Edits to a minibinder against limonene-1,2-epoxide hydrolase from Actinomycetota

Target sequence: MSEPHVSPEPPASSGPDPKPNPGPDSGTDTDTSSASEPRAVVRAFLTALERLDADAALALVSDDVVYQNVPLPPARGRVAVEKQLRWMLRHGTGFEARIHHLAADGPVVLTERTDVLRAGSWEAEFWVCGTFEVRDGRVVLWRDYFDWATFLAASARGAGRALFFQAAAAVAARRRNSP

Starting binder sequence: DDFGRFFDDELERFKKNKDSLSPEELAEEMLSILSRLAKKAKSDGRSPEERGGLIFVYFMVKLQYANADN

Modelled complex:
């Protein structure tokens, strides 16, 4: 499992500080912000999804974002992606992104994950590799690669698990309410 | 069981055909498979939870496809 849902960014301890204008002698540590670092942005985005917090996730999404589950056609633009994410997080009851590996190449973040989708007792688990691109602290690309047959099998296996739990509940109810 | 056998047949057909499909055809095929699985689950008297999960995936795929810009 990925790490707990503790915020990956350190809390800001200071209020707004006036920053001096960058002068001709600026060469100091101006690029050390961890909150906008591409890996940190991706971790925060996935964490927001795991918390089912659509507002937090969408705050990290650019207006020109592209979301794709390869080889399906991509969804382009914040409006389209927001509609899909809000639907998923309203109607699903859980999401996990178990990160196995996460590495950055400049603004691009490559992930290997096991994702889990939940809707009540239904659960589908599948392996996925995903490419993110981050610009100005926001996700501009979320492109996932996974096997379609594996995705369908996981979806059907999730249905079988839901049936098992429902059968157990039905047996218990029958014992209480025998006509 | 009948649902498992029905799904196995759907999966085998999908595996044989998926590499010959365009992205749009693949989305339509996946939507068709998920719809048939949900209908089979209903006709076999499966629980609302079982059908609900399949319907959830159906709409996830449908929304991705409907929001595509091609």
């Amino acid at each position: 499992m990925s790490e707990p849902h503790v915020s990956p960014e350190p809390p800001a301890s200071s209020g707004p500080d006036p920053k001096p204008n960058p002068g001709p002698d600026s060469g100091t540590d101006t690029d050390t912000s961890s909150a906008s670092e591409p890996r940190a942005v991706v971790r925060a985005f996935l964490t927001a999804l795991e918390r089912l917090d659509a507002d937090a996730a969408l705050a990290l999404v650019s207006d020109d974002v592209v979301y794709q589950n390869v080889p399906l056609p991509p969804a382009r633009g914040r409006v389209a992606v927001e509609k899909q994410l809000r639907w998923m997080l309203r109607h699903g009851t859980g999401f996990e992104a178990r990160i196995h590996h996460l590495a950055a190449d400049g603004p691009v973040v490559l992930t290997e994950r096991t994702d889990v989708l939940r809707a009540g007792s239904w659960e589908a688990e599948f392996w996925v590799c995903g490419t993110f691109e981050v610009r100005d602290g926001r996700v501009v690309l979320w492109r996932d690669y996974f096997d379609w047959a594996t995705f369908l099998a996981a979806s059907a296996r999730g249905a079988g698990r839901a049936l098992f739990f429902q059968a157990a509940a039905a047996v218990a109810a029958r014992r209480r309410n025998s006509p | 069981d009948d649902f498992g056998r029905f799904f196995d047949d759907e999966l085998e057909r999908f595996k044989k055909n998926k590499d010959s499909l365009s992205p749009e055809e693949l989305a339509e095929e996946m939507l068709s498979i998920l719809s048939r699985l949900a209908k089979k689950a209903k006709s076999d008297g499966r629980s609302p939870e079982e059908r609900g999960g399949l319907i959830f995936v159906y709409f996830m795929v449908k929304l991705q496809y409907a929001n595509a810009d091609n």

Nothing was measured in the laboratory; all structures, and the effect assigned to each edit, are computational predictions.

Trial 1. L26M/V61R was predicted to weaken affinity greatly relative to the starting design. Leu26, in the binder's second helix, had rested against target Pro71, and Val61, in the third, had grazed target Leu72. The variant could not be placed reliably on the target. A long, charged arginine may have fitted poorly in nonpolar surroundings, but this trial could not separate the edits. Both were discarded.

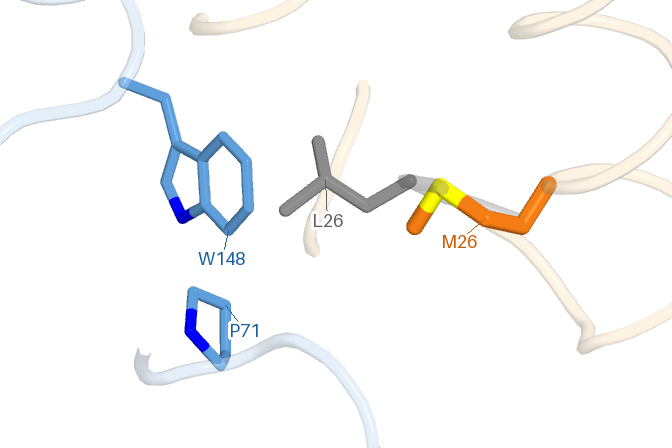
L26M laid onto the earlier design's pose near target Pro71 and Trp148, with the old side chain gray, the new one orange and target residues blue. Dashes in these pictures mark polar contacts in a single prediction; the discussion ignores those that don't recur across predictions.

Trial 2. The Q64T variant's affinity was estimated to be lower than that of the starting design. Gln64, in the binder's third helix, had hydrogen-bonded to target Asn69, Gln84 and the backbone of Tyr67. The shorter threonine only brushed target Asn69, Leu72, Pro73 and Gln84. It probably suffered from giving up those bonds without firm nonpolar contact in exchange, and Gln64 was retained.

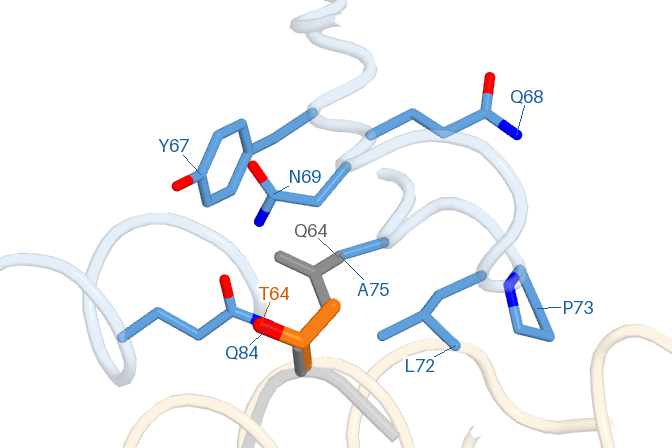
Q64T among target Tyr67, Asn69, Leu72, Pro73 and Gln84.

Trial 3. For I33W, the prediction was a decline from the starting design. Like the isoleucine, tryptophan at this second-helix position lay against target Leu152. Despite new contacts elsewhere, binder Phe14 lost target Trp148 and Ala149, and binder Lys15 also lost Ala149. The bulky indole may have displaced the first helix. The edit was dropped.

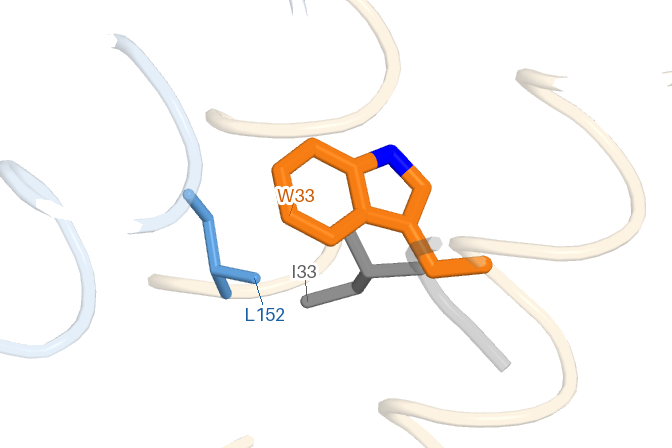
I33W beside target Leu152.

Trial 4. L26M alone was predicted to gain affinity over the starting design. Methionine preserved the leucine's contact with target Pro71 and also reached Leu72, while binder Val61 settled against target Trp148. Fuller coverage of this nonpolar surface plausibly accounted for the gain. The result also implicated V61R in the outcome of trial 1. The variant became the current lead.

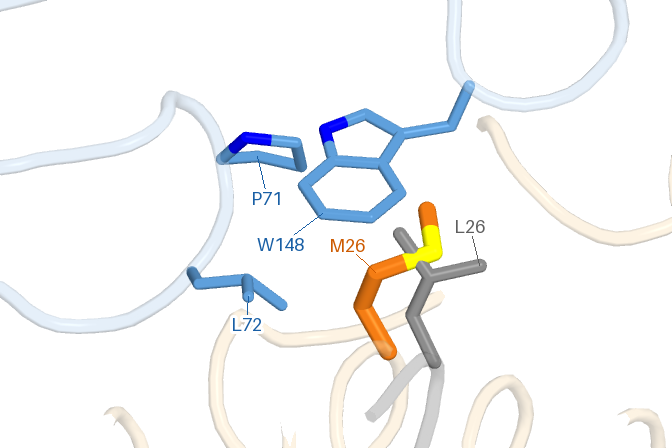
L26M with target Pro71, Leu72 and Trp148.

Trial 5. Computationally, the binder carrying L37Y/V57Q bound far less favorably than the current lead. Tyr37, in the second helix, pressed on target Leu152, which the leucine had only skimmed. Gln57, in the third, occupied the valine's place against target Trp122 and Phe151. Binder Phe7 lost target Leu152 and Ala153, and binder Met60 lost target Leu117. A polar amide against aromatic rings, crowding by the tyrosine, or both could have been responsible. Neither edit was kept.

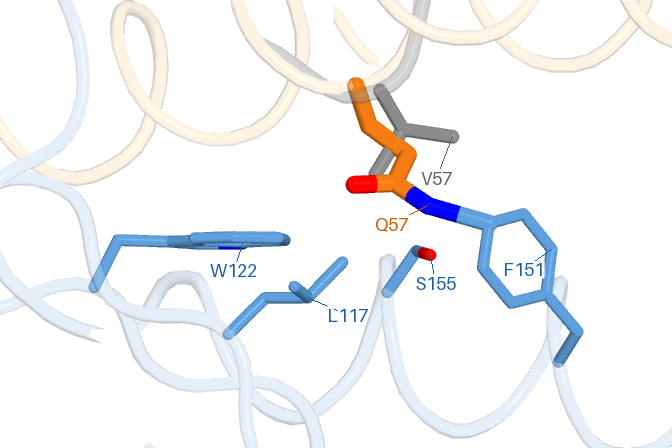
V57Q with target Leu117, Trp122, Phe151 and Ser155.

Trial 6. E49F/G53H/F56V/Q64R, all in the third helix, was predicted to weaken affinity severely, and no dependable binding arrangement emerged. Binder Glu49 had made no steady contact, and Gly53 had lain just within reach of target Trp122. Phe56, by contrast, had been nestled among target Trp87, His91, Gly92, Ala119 and Trp122, and Gln64 had supplied hydrogen bonds. Shrinking the aromatic side chain was a plausible cause, though none was isolated. The current lead stood.

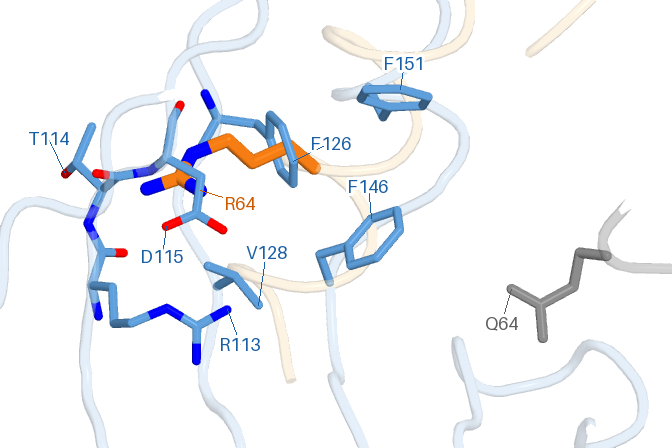
Q64R laid onto the earlier design's pose, with target residues including Arg113, Asp115, Phe126 and Phe151.

Trial 7. The L11V/M30I/E50V/F59G variant's affinity was estimated to exceed that of the current lead. Val11, in the first helix, loosened the leucine's contact with target Ala149, and Ile30, in the second, kept target Trp148 but not Leu152. In the third helix, Val50 exchanged the glutamate's contact with target Leu163 for slight ones with Trp122 and Ala156, and Gly59 largely gave up the phenylalanine's contact with target Trp87. Binder Phe3 newly reached target Ala156. These mostly lighter contacts did not explain the gain, and no single edit could be credited. All four were carried forward.

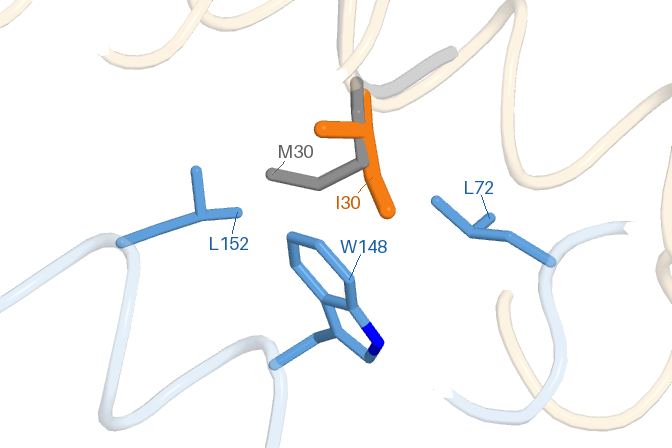
M30I with target Leu72, Trp148 and Leu152.

Trial 8. For F3Y, the prediction was an improvement over the current lead. Tyrosine, near the start of the binder's first helix, retained the phenylalanine's contact with target Ala156 and added a hydrogen bond to that residue's backbone. Binder Glu24 also gained target Pro73, while binder Gln64 lay less closely against target Asn69. The hydroxyl probably helped by providing a polar attachment without sacrificing the ring. Tyr3 was adopted.

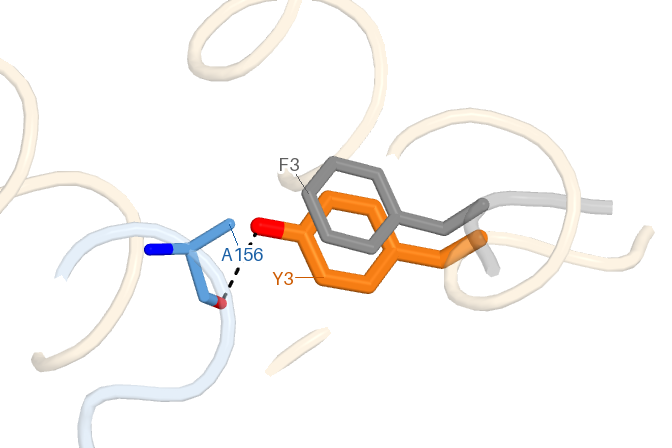
F3Y beside target Ala156.

Trial 9. G59M/N67V was expected to keep roughly the affinity of the current lead. In the third helix, Met59 restored contact with target Trp87. Val67 stayed against target Ala80 but could not form the asparagine's hydrogen bond to its backbone. Either the gain and loss offset each other or neither mattered much. The edits were not retained.

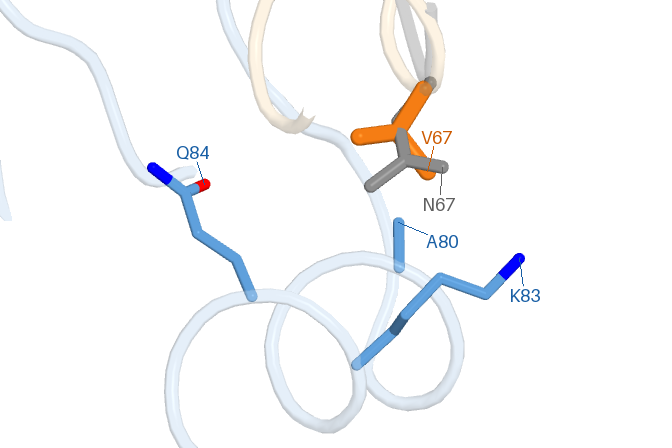
N67V with target Ala80, Lys83 and Gln84.

Trial 10. Computationally, the binder carrying I30F/A68L bound comparably to the current lead. Phe30 spread from target Trp148 onto Phe151 and Leu152, and binder Lys18 formed a salt bridge with target Asp147. However, Leu68, in the binder's terminal loop, lost the alanine's contact with target Pro73, as did binder Pro23 and Glu24. Contact seemed to have been redistributed without net benefit, and the current lead was unchanged.

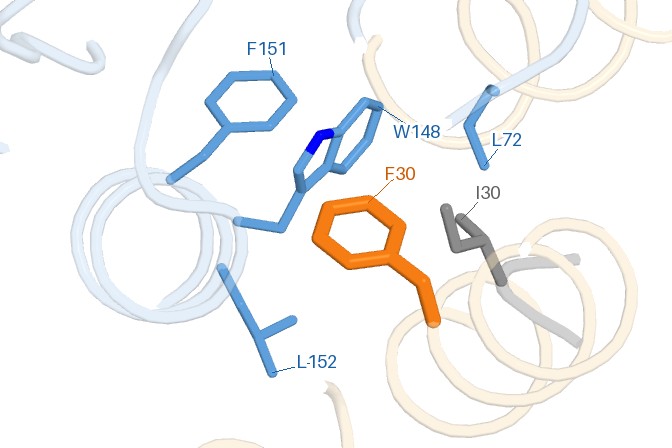
I30F with target Leu72, Trp148, Phe151 and Leu152.

Trial 11. V11I/E49I/G59N/Q64P was predicted to leave affinity essentially as it was. Ile11 touched target Leu152 and Ala153, whereas the valine had by then rested on Ala149 and Ala153. Ile49 firmed up a marginal contact with target Ser121 and Trp122, and Asn59 did likewise with Trp87. Pro64 lay against target Tyr67 and Gln84 without the glutamine's hydrogen bonds. Those bonds therefore appeared dispensable in this combination, perhaps because added packing compensated. The variant was set aside.

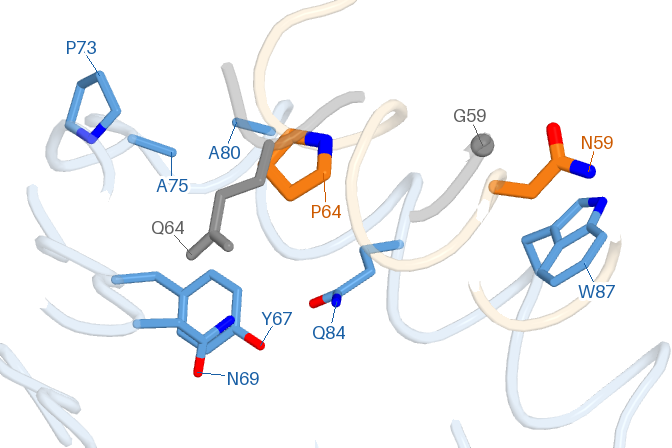
Q64P and G59N with target residues including Tyr67, Asn69, Gln84 and Trp87.

Trial 12. The Y3F/L54V variant's affinity was estimated to be far below that of the current lead. Phe3 lost both the tyrosine's hydrogen bond and its packing with target Ala156. Val54, in the third helix, no longer reached target Ser155 as the leucine had. The edits thus released adjacent residues of one target helix. Trial 8 suggested that removing the hydroxyl contributed, but the share due to L54V was unknown. Both edits were rejected.

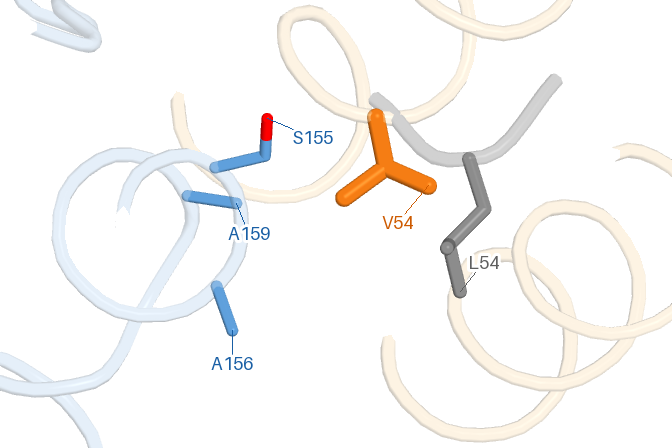
L54V with target Ser155, Ala156 and Ala159.

Trial 13. For I33K/Q64K, the prediction was a decline from the current lead. Lys33 scarcely met target Leu152, against which the isoleucine had sat firmly. Lys64 lay along target Asn69 and Gln84 but made none of the glutamine's hydrogen bonds. Each edit introduced a charge without an evident partner, which may have been costly at the interface, although their effects were not separated. The current lead was retained.

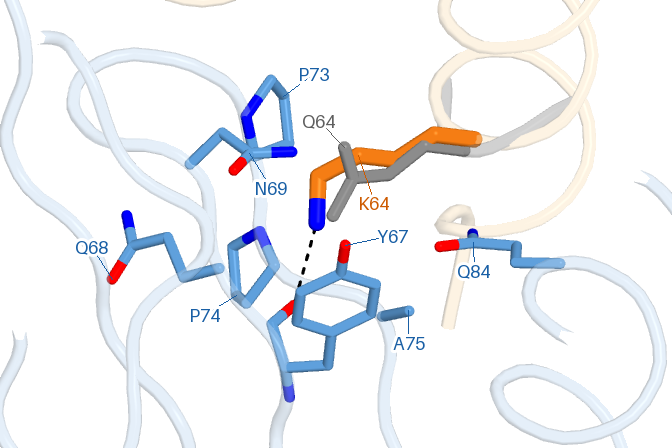
Q64K with target residues including Tyr67, Asn69, Pro73 and Gln84.

Trial 14. F7V/Q64I was predicted to gain affinity over the current lead. Val7, in the first helix, maintained the phenylalanine's contact with target Ala156. Ile64 traded the glutamine's hydrogen bonds for nonpolar contact with target Leu72, while binder Leu54 gained target Ala156 and binder Leu63 gained target Gln84. Isoleucine may have supplied the packing that the smaller, more polar threonine lacked in trial 2, but F7V could also have been responsible. The pair was carried forward.

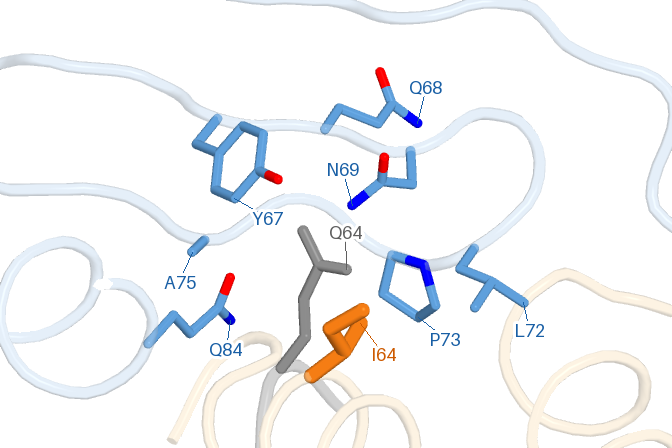
Q64I among target Tyr67, Asn69, Leu72, Pro73 and Gln84.

Trial 15. Computationally, the binder carrying L37F bound about as well as the current lead. The ring made firm contact with target Leu152 and Ala156, both only grazed by the leucine. Binder Ile30 gained target Leu72, but binder Met60 lost target Leu117. An aromatic side chain thus appeared tolerable here, which cast some suspicion on V57Q or the tyrosine hydroxyl in trial 5. Leu37 was kept.

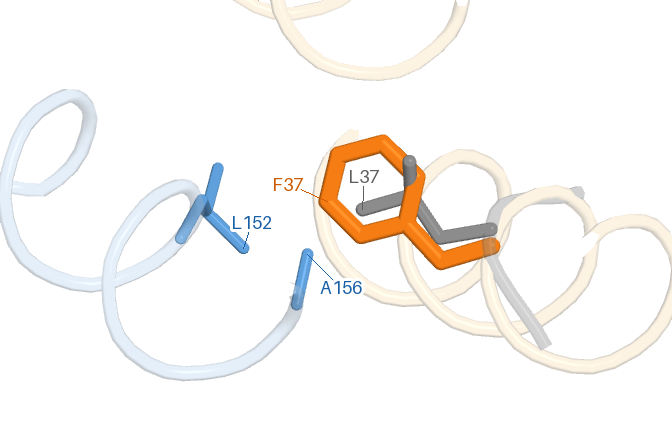
L37F with target Leu152 and Ala156.

Trial 16. M60L was predicted to leave affinity about the same. In the third helix, leucine preserved the methionine's contacts with target Trp87 and Met88 but fell short of Leu117. That additional reach apparently mattered little while the other nonpolar contacts held. The edit was not adopted.

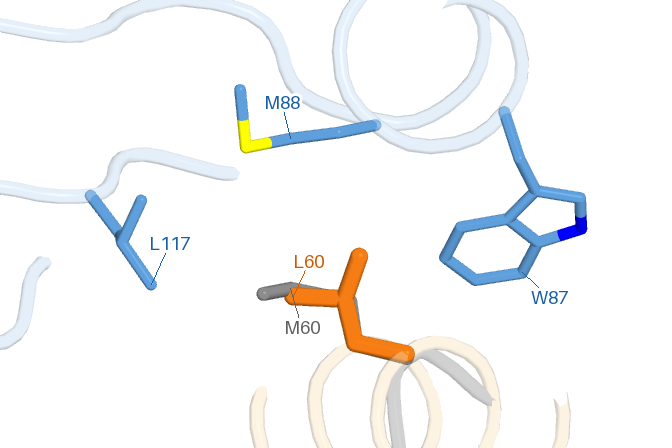
M60L with target Trp87, Met88 and Leu117.

Trial 17. The M26L/S32A variant's affinity was estimated to be close to that of the current lead. Neither serine nor alanine at binder position 32, in the second helix, made steady contact with the target. Leu26 now touched both target Pro71 and Leu72, unlike in the starting design. Covering this loop may therefore have mattered more than having methionine itself. The current lead remained in place.

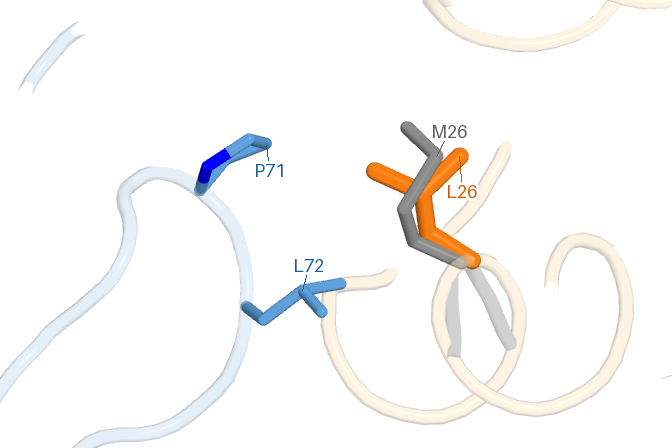
M26L with target Pro71 and Leu72.

Trial 18. For Y3H/V11K/E49K/F56L, the prediction was a decline from the current lead. His3 kept the hydrogen bond to the backbone of target Ala156 but not the tyrosine's packing. Lys11 retained target Ala149 and lost Ala153, while Lys49 turned a faint contact with target Ser121 into a hydrogen bond. Leu56 still touched target His91 and Trp122 and made a backbone hydrogen bond with Trp87, but lost Met88, Gly92 and Ala119. Binder Met60 also came away from target Trp87 and Met88. The new polar contacts probably failed to repay the lost packing, though no edit was isolated. The variant was discarded.

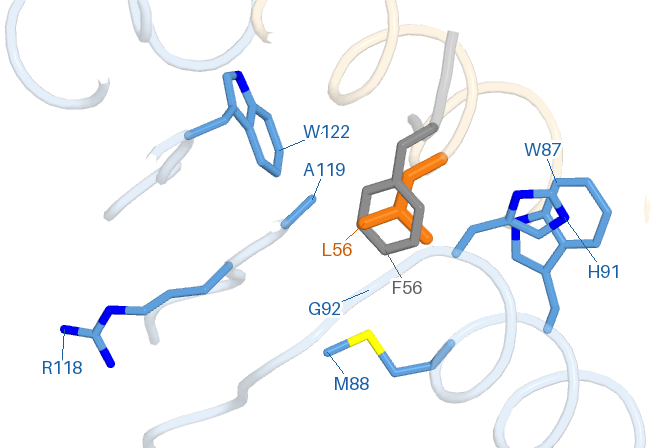
F56L with target residues including Trp87, Met88, His91, Ala119 and Trp122.

The best design was that of trial 14, which carried F3Y/F7V/L11V/L26M/M30I/E50V/F59G/Q64I. It had a confidently modelled interface and was predicted to bind far better than the starting design.

Final binder sequence: DDYGRFVDDEVERFKKNKDSLSPEEMAEEILSILSRLAKKAKSDGRSPEVRGGLIFVYGMVKLIYANADN

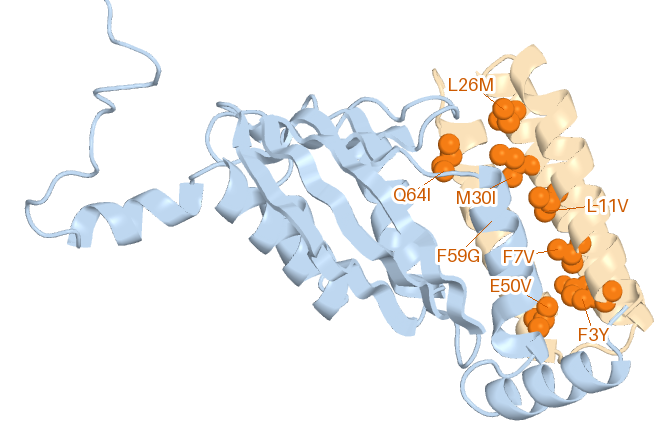
The final complex, with the target pale blue, the binder pale orange and side chains that differ from the start shown as orange spheres.

Overall, the predictions favored a largely nonpolar binding face. On the binder's third helix, they favored Phe56 among target Trp87, Met88, His91 and Trp122, valine at 57 against target Trp122 and Phe151, and methionine or leucine at 60. The target helix spanning Trp148 to Ala159 was covered by binder Val7, Val11, Phe14, Ile30, Ile33, Leu34, Val50, Leu54 and Val61. Tyrosine was preferred at binder position 3, where it combined packing with a hydrogen bond to the backbone of target Ala156. The target's Pro71 to Pro73 loop suited aliphatic partners: methionine at binder position 26, or leucine in the later background, and isoleucine at 64, which was tested only alongside F7V.

The predictions disfavored tryptophan at binder position 33, threonine at 64 and, by inference, arginine at 61. Positive charges at 33 or 64, glutamine at 57 and smaller side chains at 54 or 56 also appeared best avoided, although each was seen only in combination with other edits. Added bulk at 30, 37 or 59 made more contact but brought no predicted gain in the variants tried.